Q: What is the starting design, and how does it sit on its target, a lysozyme inhibitor LprI-like N-terminal domain-containing protein from Hyphomicrobiales? These are the sequences.

Target: MCAWRIALMTAAALTGAAVSAHAGDQGDPELSCDGSTYEMVECLQAKTAQWDQRMNAAYQRMRNAGPVKQREQLLQAQRLWIQYRDANCLYYGLGDGTIARIEAGDCMYQMTKARALELEGKEDRN

Starting design: VH: QVQLVQSGAEVKKPGASVKVSCKAFGYTLGLDITHWVRQAPGQGLEWVGWILTSIGYTNYAQKFQGRVTMTRDTSISTAYMELSRLRSDDTAVYYCARSHFLNFILPIWGQGTMVTVSS VL: DIQMTQSPSSVSASVGDRVTIACRASESISEFLNWYQQRPGKAPQLLIYAASKLESGVPSRFSGSGSGTDFTLTINSLQPEDFATYYCQQDYSNDPTFGGGTKLEIK

Structure prediction before any mutation:
């Protein structure tokens, strides 16, 4: 239902190529996140949930495959990554006004999508 | 789906501290924030604060600054609220509730923990 | 903090009646207003979020409206299970606050 320039604004500030890669070409829905602030946040949460499912699926498959020490290190890496994502996205959510909620939601979406793709890529090399 | 189970009722004297626990069961996808809300007998709901469970960042209502501490143990999916220097007007049911990251709609609530403060 | 004021504090009504409950915010909160039902001895339950959206499983006799500072919960054709206390809550700020509650009693 919505694509919103917030993803472009936030992703473009970090990486221009990452912004263009977020739309549809990595299995991401083409739906835009627009409307009221609440509708935009709800849309970003739904997109995050879809990528969270992919991330967790890849993680679980990797946790059940390969050398024991590598699987243990994956657990540690994923725990640290979740903490980093949440700290990073909280930074945006502590800004002024309701735009901060949209920025935090986009942060959650973009970071979770990027991590899901990274884990899927590691899984493929193994 | 998600269920929050709180620790049992407590009776305390003025000046003491109380620590209430809230354990999550089930898949808590996106429900990253634990809130604490209290209700004195016959009174309304009063928000105490929230904790972002992954990193332990806390935000307390001004009324409770300096007396409340919220913590968590992610290894057992449990959040805690500790209230110190208890007074008789801290007598209340203390609820935990969960919300999505920075979206403070509270769809999931614990059963409540009665804390009674009396001489 | 954003103060939430509910009125009335209590209302008596009969099964089948239509009841409205008002909630006013001390500053504009857009549509960031939620409604909860609390039956005696039970935890609150989410009824309505975003001012007007029904939570899953909530009967259609419940409706919410409003934006900015003035909000209304309406219950059409009251049922026996609707006699409870109702709370509004803003989630516009990172410091959510509740209204004082409205107790709906059987006449």

A: It is an antibody Fv, numbered sequentially along each chain. All the complexes here are models, and every binding outcome is predicted from them, not measured.

The site is mostly helical. Heavy-chain CDR-H2 and CDR-H3 cover a largely hydrophobic patch around target Leu90, while CDR-H1 reaches target Asp52 and Asn56. The light-chain loops meet target Tyr38, Glu42 and Arg101.

Q: What happens with heavy-chain L29I and Y57L together?

A: Predicted binding is much weaker. In CDR-H1, Ile29 rests against target Asp52 as leucine does. In CDR-H2, Tyr57 covers target Leu90 and Leu94, whereas Leu57 only grazes Leu90. Losing the broad ring is a plausible cause, though the two changes are not separated.

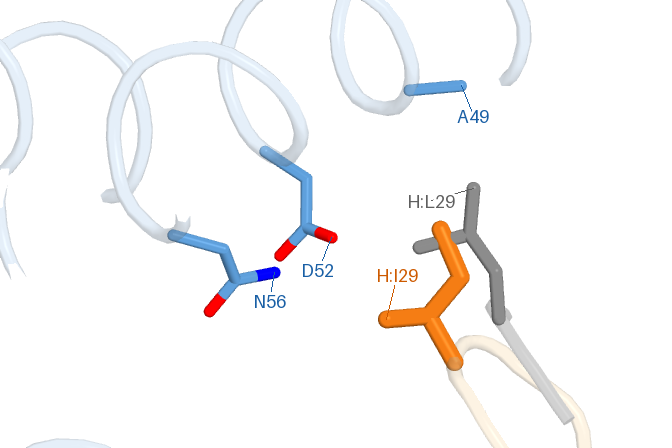
Heavy-chain L29I is shown with the old side chain gray, the new one orange, and target Ala49, Asp52 and Asn56 blue. In every panel, a dashed line is a polar contact in that particular model; the text follows the consensus of the predictions, so the two can differ.

Q: And heavy-chain Y57N with light-chain A50R?

A: This candidate scores far below the starting design. Asn57 keeps target Leu90 but loses Leu94, Arg50 in CDR-L2 retains alanine's contact with target Tyr38, and the binder shifts. Either the reduced hydrophobic cover or the bulky arginine could be responsible.

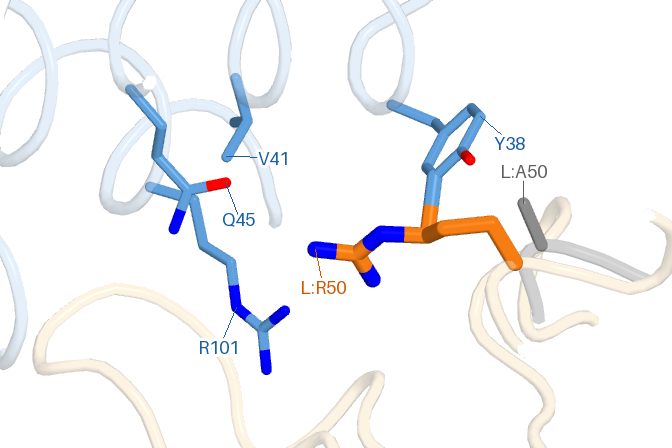
Light-chain A50R appears with target Tyr38, Val41, Gln45 and Arg101.

Q: What does light-chain D91E do?

A: Predicted affinity is about the same. The longer CDR-L3 side chain adds a salt bridge to target Arg101 and keeps its backbone hydrogen bond there. However, the pose moves and light-chain Ser93 loses its bond to that arginine, perhaps cancelling the gain.

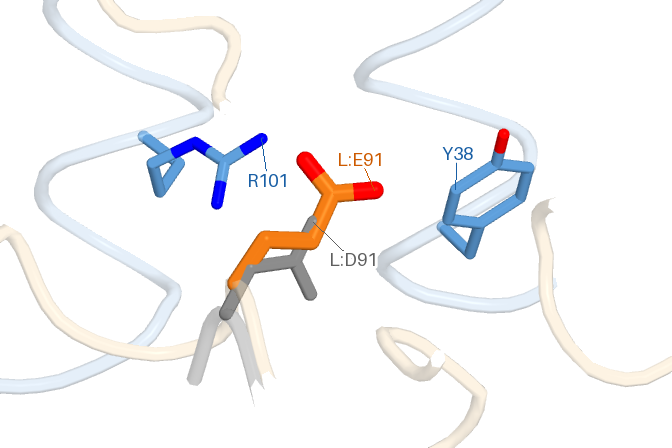
Light-chain D91E is shown beside target Tyr38 and Arg101.

Q: How does heavy-chain I55N fare?

A: It is expected to be a weaker binder. Ile55 in CDR-H2 lies against target Gln83 and Ala87, while asparagine only brushes Ala87 in a shifted pose. This stretch of helix seems to prefer a nonpolar partner.

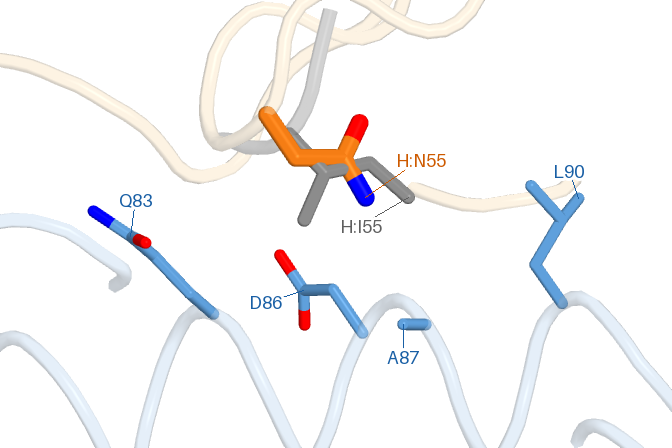
Heavy-chain I55N appears with target Gln83, Asp86, Ala87 and Leu90.

Q: What about light-chain Y92E?

A: Predicted binding hardly changes. This CDR-L3 position gives up its contact with target Thr98 but still hydrogen-bonds to target Arg101 through the backbone, which may explain why the ring is dispensable.

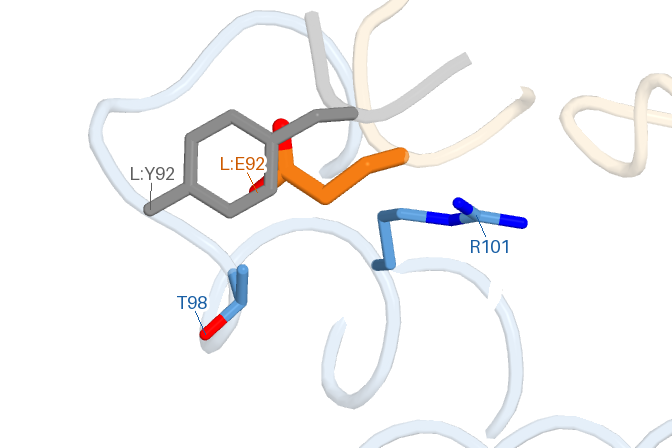
Light-chain Y92E is drawn with target Thr98 and Arg101.

Q: And heavy-chain L102N, in CDR-H3?

A: The change is computed to be neutral. Leucine's packing against target Leu90 and Gly93 gives way to hydrogen bonds with target Gln45 and Arg101, apparently an even exchange.

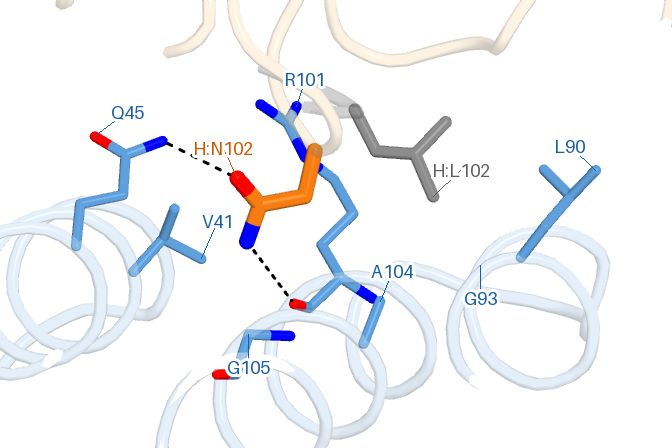
Heavy-chain L102N is shown among target residues including Gln45, Leu90, Gly93 and Arg101.

Q: Does the framework change, light-chain Y49E, matter?

A: It scores level with the starting design. Tyrosine only skims target Tyr38 and Glu42. Glutamate hydrogen-bonds to the former but brings negative charge near the latter, so attraction and repulsion may balance.

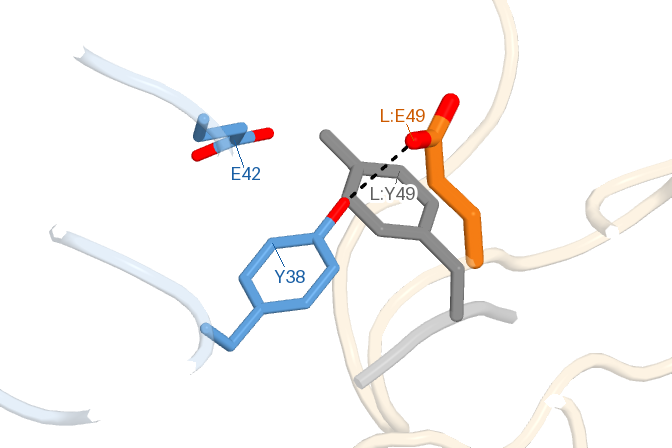
Light-chain Y49E appears beside target Tyr38 and Glu42.

Q: What comes of heavy-chain I55H plus F101Y?

A: The pair is computed to be strongly unfavorable. Originally, Ile55 meets target Gln83 and Ala87, and Phe101 in CDR-H3 nestles against target Cys89, Leu90 and Met108. Added polarity may suit these surfaces poorly, but the candidate cannot be placed reliably, so its contacts offer no explanation.

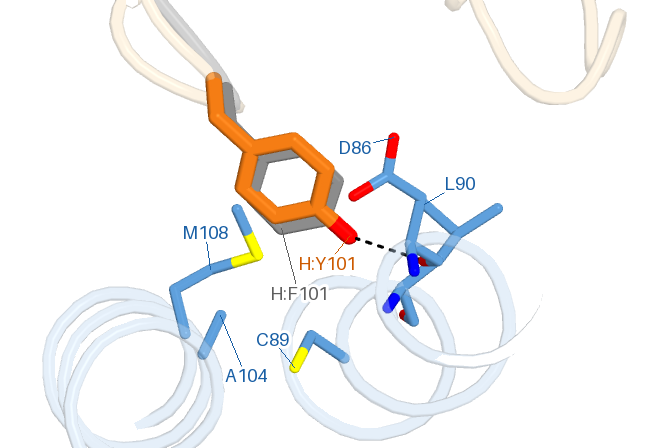
Heavy-chain F101Y is drawn with target Asp86, Cys89, Leu90, Ala104 and Met108.

Q: What about light-chain F32W?

A: Predicted binding is stronger, and this becomes the working design. Phe32 in CDR-L1 touches target Thr37 and Tyr38; tryptophan keeps both and extends to Val41, Thr98 and Arg101. Its larger ring appears to bridge the two target segments. The pose also adjusts, moving heavy-chain Leu102 from target Leu90 and Gly93 to Val41, Gln45 and Ala104.

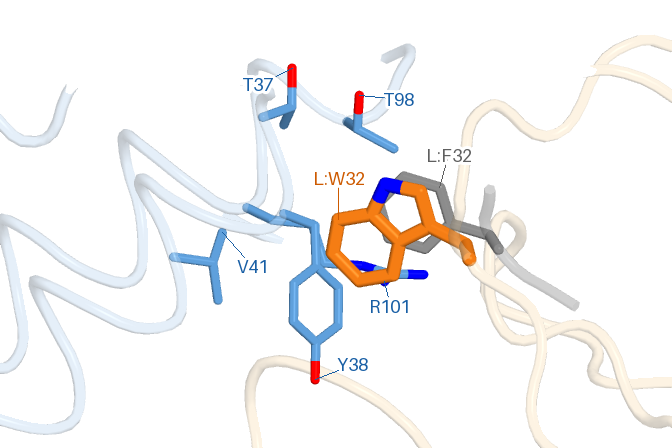
Light-chain F32W is shown with target Thr37, Tyr38, Val41, Thr98 and Arg101.

Q: How does heavy-chain N103V compare?

A: It scores about even with the working design. This CDR-H3 position loses its hydrogen bond to target Gln45, and valine makes only glancing contact with target Val41 and Gln45. That bond may contribute little, or repacking of the loop may compensate.

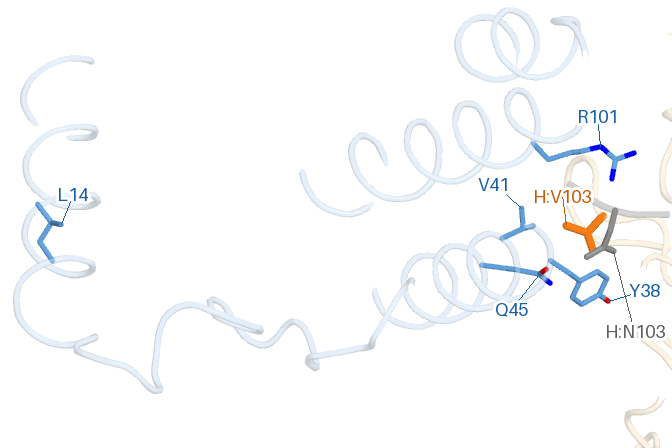
Heavy-chain N103V appears with target residues including Tyr38, Val41 and Gln45.

Q: And heavy-chain N103R?

A: Predicted affinity is higher, so the change joins the working design. Arginine keeps the bond to target Gln45, adds one to Tyr38, lies along Tyr38, Val41 and Glu42, and forms a salt bridge with Glu42. Its reach and positive charge probably supply what asparagine and valine cannot.

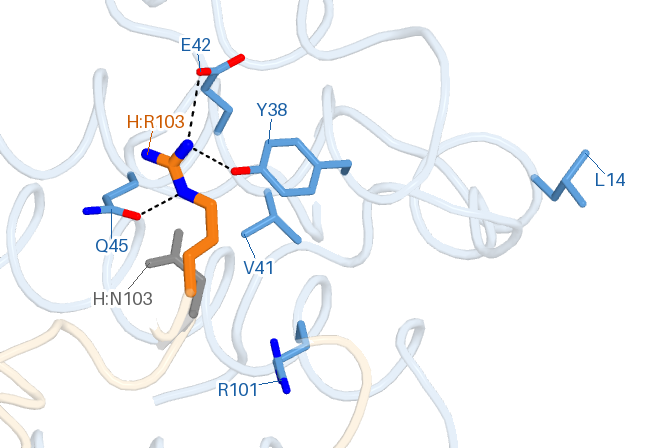
Heavy-chain N103R is drawn with target residues including Tyr38, Val41, Glu42 and Gln45.

Q: What do heavy-chain Y27L and L52V do together?

A: Predicted binding stays similar. In CDR-H1, Leu27 loses tyrosine's hydrogen bonds to target Asp52 and Asn56, and in CDR-H2 the shorter Val52 nearly loses touch with target Leu90. Those contacts may be secondary, or offset as heavy-chain Phe101 picks up target Cys89 and Met108.

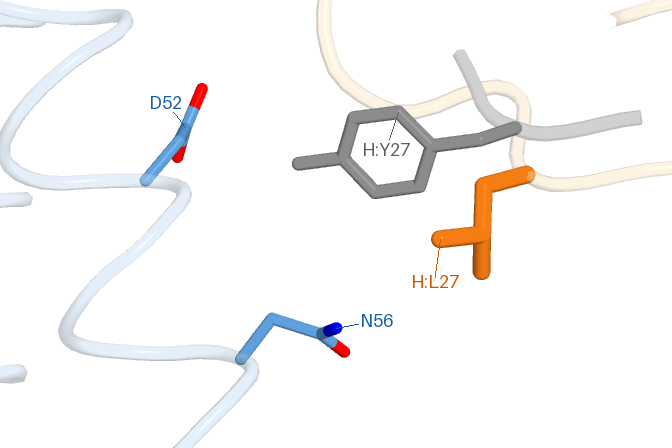
Heavy-chain Y27L is shown beside target Asp52 and Asn56.

Q: What about heavy-chain I33L?

A: Predicted affinity is essentially unchanged. Neither side chain at this CDR-H1 position makes lasting contact with the target, and the two are chemically alike.

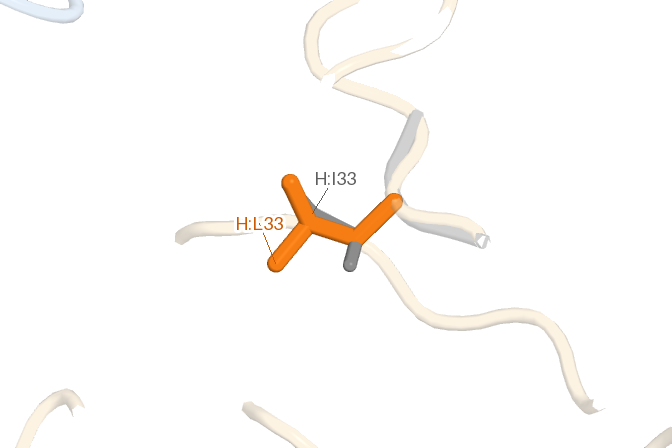
Heavy-chain I33L is shown with no target residue near enough to draw.

Q: And heavy-chain I55N combined with light-chain Y49D?

A: This candidate is expected to be a much weaker binder. Isoleucine's packing against target Gln83, Asp86 and Ala87 mostly disappears, echoing I55N alone. Light-chain Asp49 gains a hydrogen bond and closer contact with target Tyr38, but its own effect is not isolated.

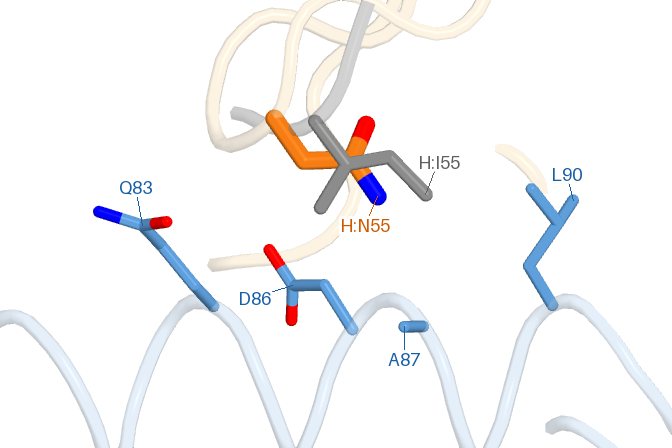
Heavy-chain I55N is drawn with target Gln83, Asp86, Ala87 and Leu90.

Q: How does heavy-chain H100S with light-chain W32F fare?

A: It scores roughly level with the working design, which keeps Trp32. Phenylalanine holds target Thr37 and Thr98 but loses Tyr38, Val41 and Arg101. In CDR-H3, Ser100 replaces histidine's packing against target Gln45 with a hydrogen bond, and Ile105 reaches target Tyr38. These gains may make up for the smaller ring.

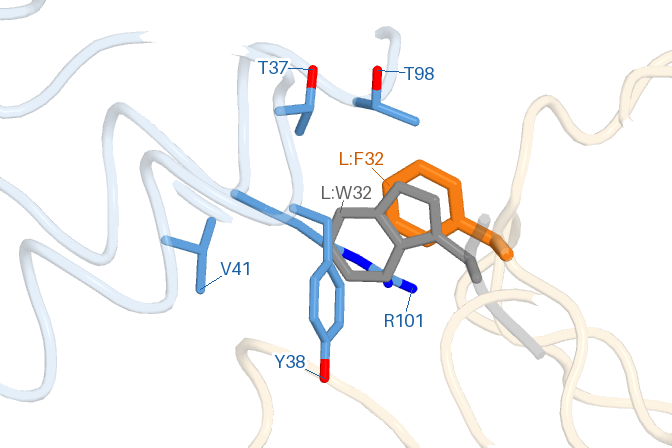
Light-chain W32F appears with target Thr37, Tyr38, Val41, Thr98 and Arg101.

Q: What happens with heavy-chain S54T and F104M?

A: The pair is computed to be favorable, and both changes are kept. Thr54 in CDR-H2 touches and hydrogen-bonds to target Asp86 just as serine does, and neither residue at CDR-H3 position 104 has a stable target contact here. Heavy-chain Leu102 regains target Gln45, but the contacts do not clearly explain the gain or assign it to either change.

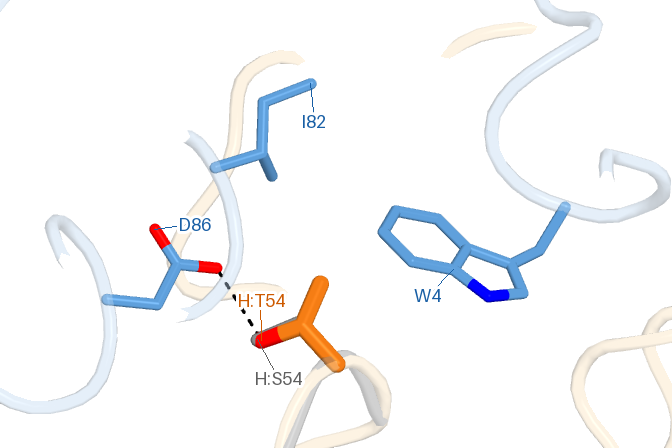
Heavy-chain S54T is shown with target Trp4, Ile82 and Asp86.

Q: Which design ranks highest overall?

A: It carries light-chain F32W and heavy-chain S54T, N103R and F104M. Its predicted binding is much stronger than the starting design's, and its interface is modelled with confidence.

Final design: VH: QVQLVQSGAEVKKPGASVKVSCKAFGYTLGLDITHWVRQAPGQGLEWVGWILTTIGYTNYAQKFQGRVTMTRDTSISTAYMELSRLRSDDTAVYYCARSHFLRMILPIWGQGTMVTVSS VL: DIQMTQSPSSVSASVGDRVTIACRASESISEWLNWYQQRPGKAPQLLIYAASKLESGVPSRFSGSGSGTDFTLTINSLQPEDFATYYCQQDYSNDPTFGGGTKLEIK

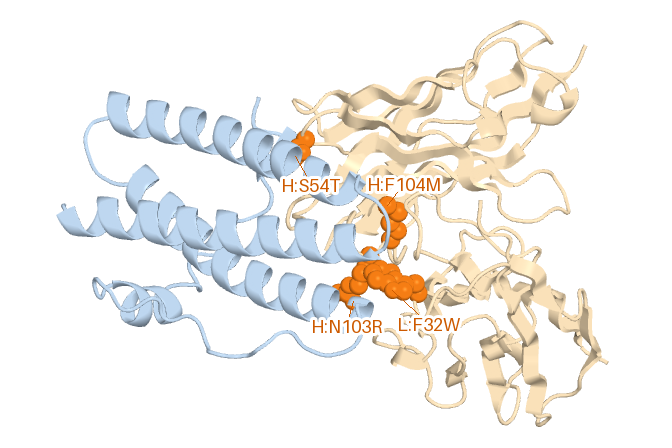
The whole final complex shows the target in pale blue and the binder in pale orange, with side chains that differ from the start as orange spheres.

Q: What does this target want from a binder?

A: The predictions favor hydrophobic cover around target Ala87, Leu90 and Leu94. The clearest case is heavy-chain Ile55; support for aromatic heavy-chain Tyr57 and Phe101 comes only from paired changes. Around target Tyr38, Val41 and Glu42, they favor a long, positive side chain at heavy-chain 103 and a large aromatic at light-chain 32, although phenylalanine suffices alongside heavy-chain Ser100. The top design also meets target Asp86 with a small hydroxyl side chain at heavy-chain 54, and holds target Arg101 with the backbone of light-chain 91 to 93.

The predictions argue against a small polar residue at heavy-chain 55 and, less certainly, against shrinking heavy-chain 57 or adding a hydroxyl at heavy-chain 101. An extra hydrogen bond or salt bridge is not enough by itself: the single changes that raise predicted affinity also broaden the packing.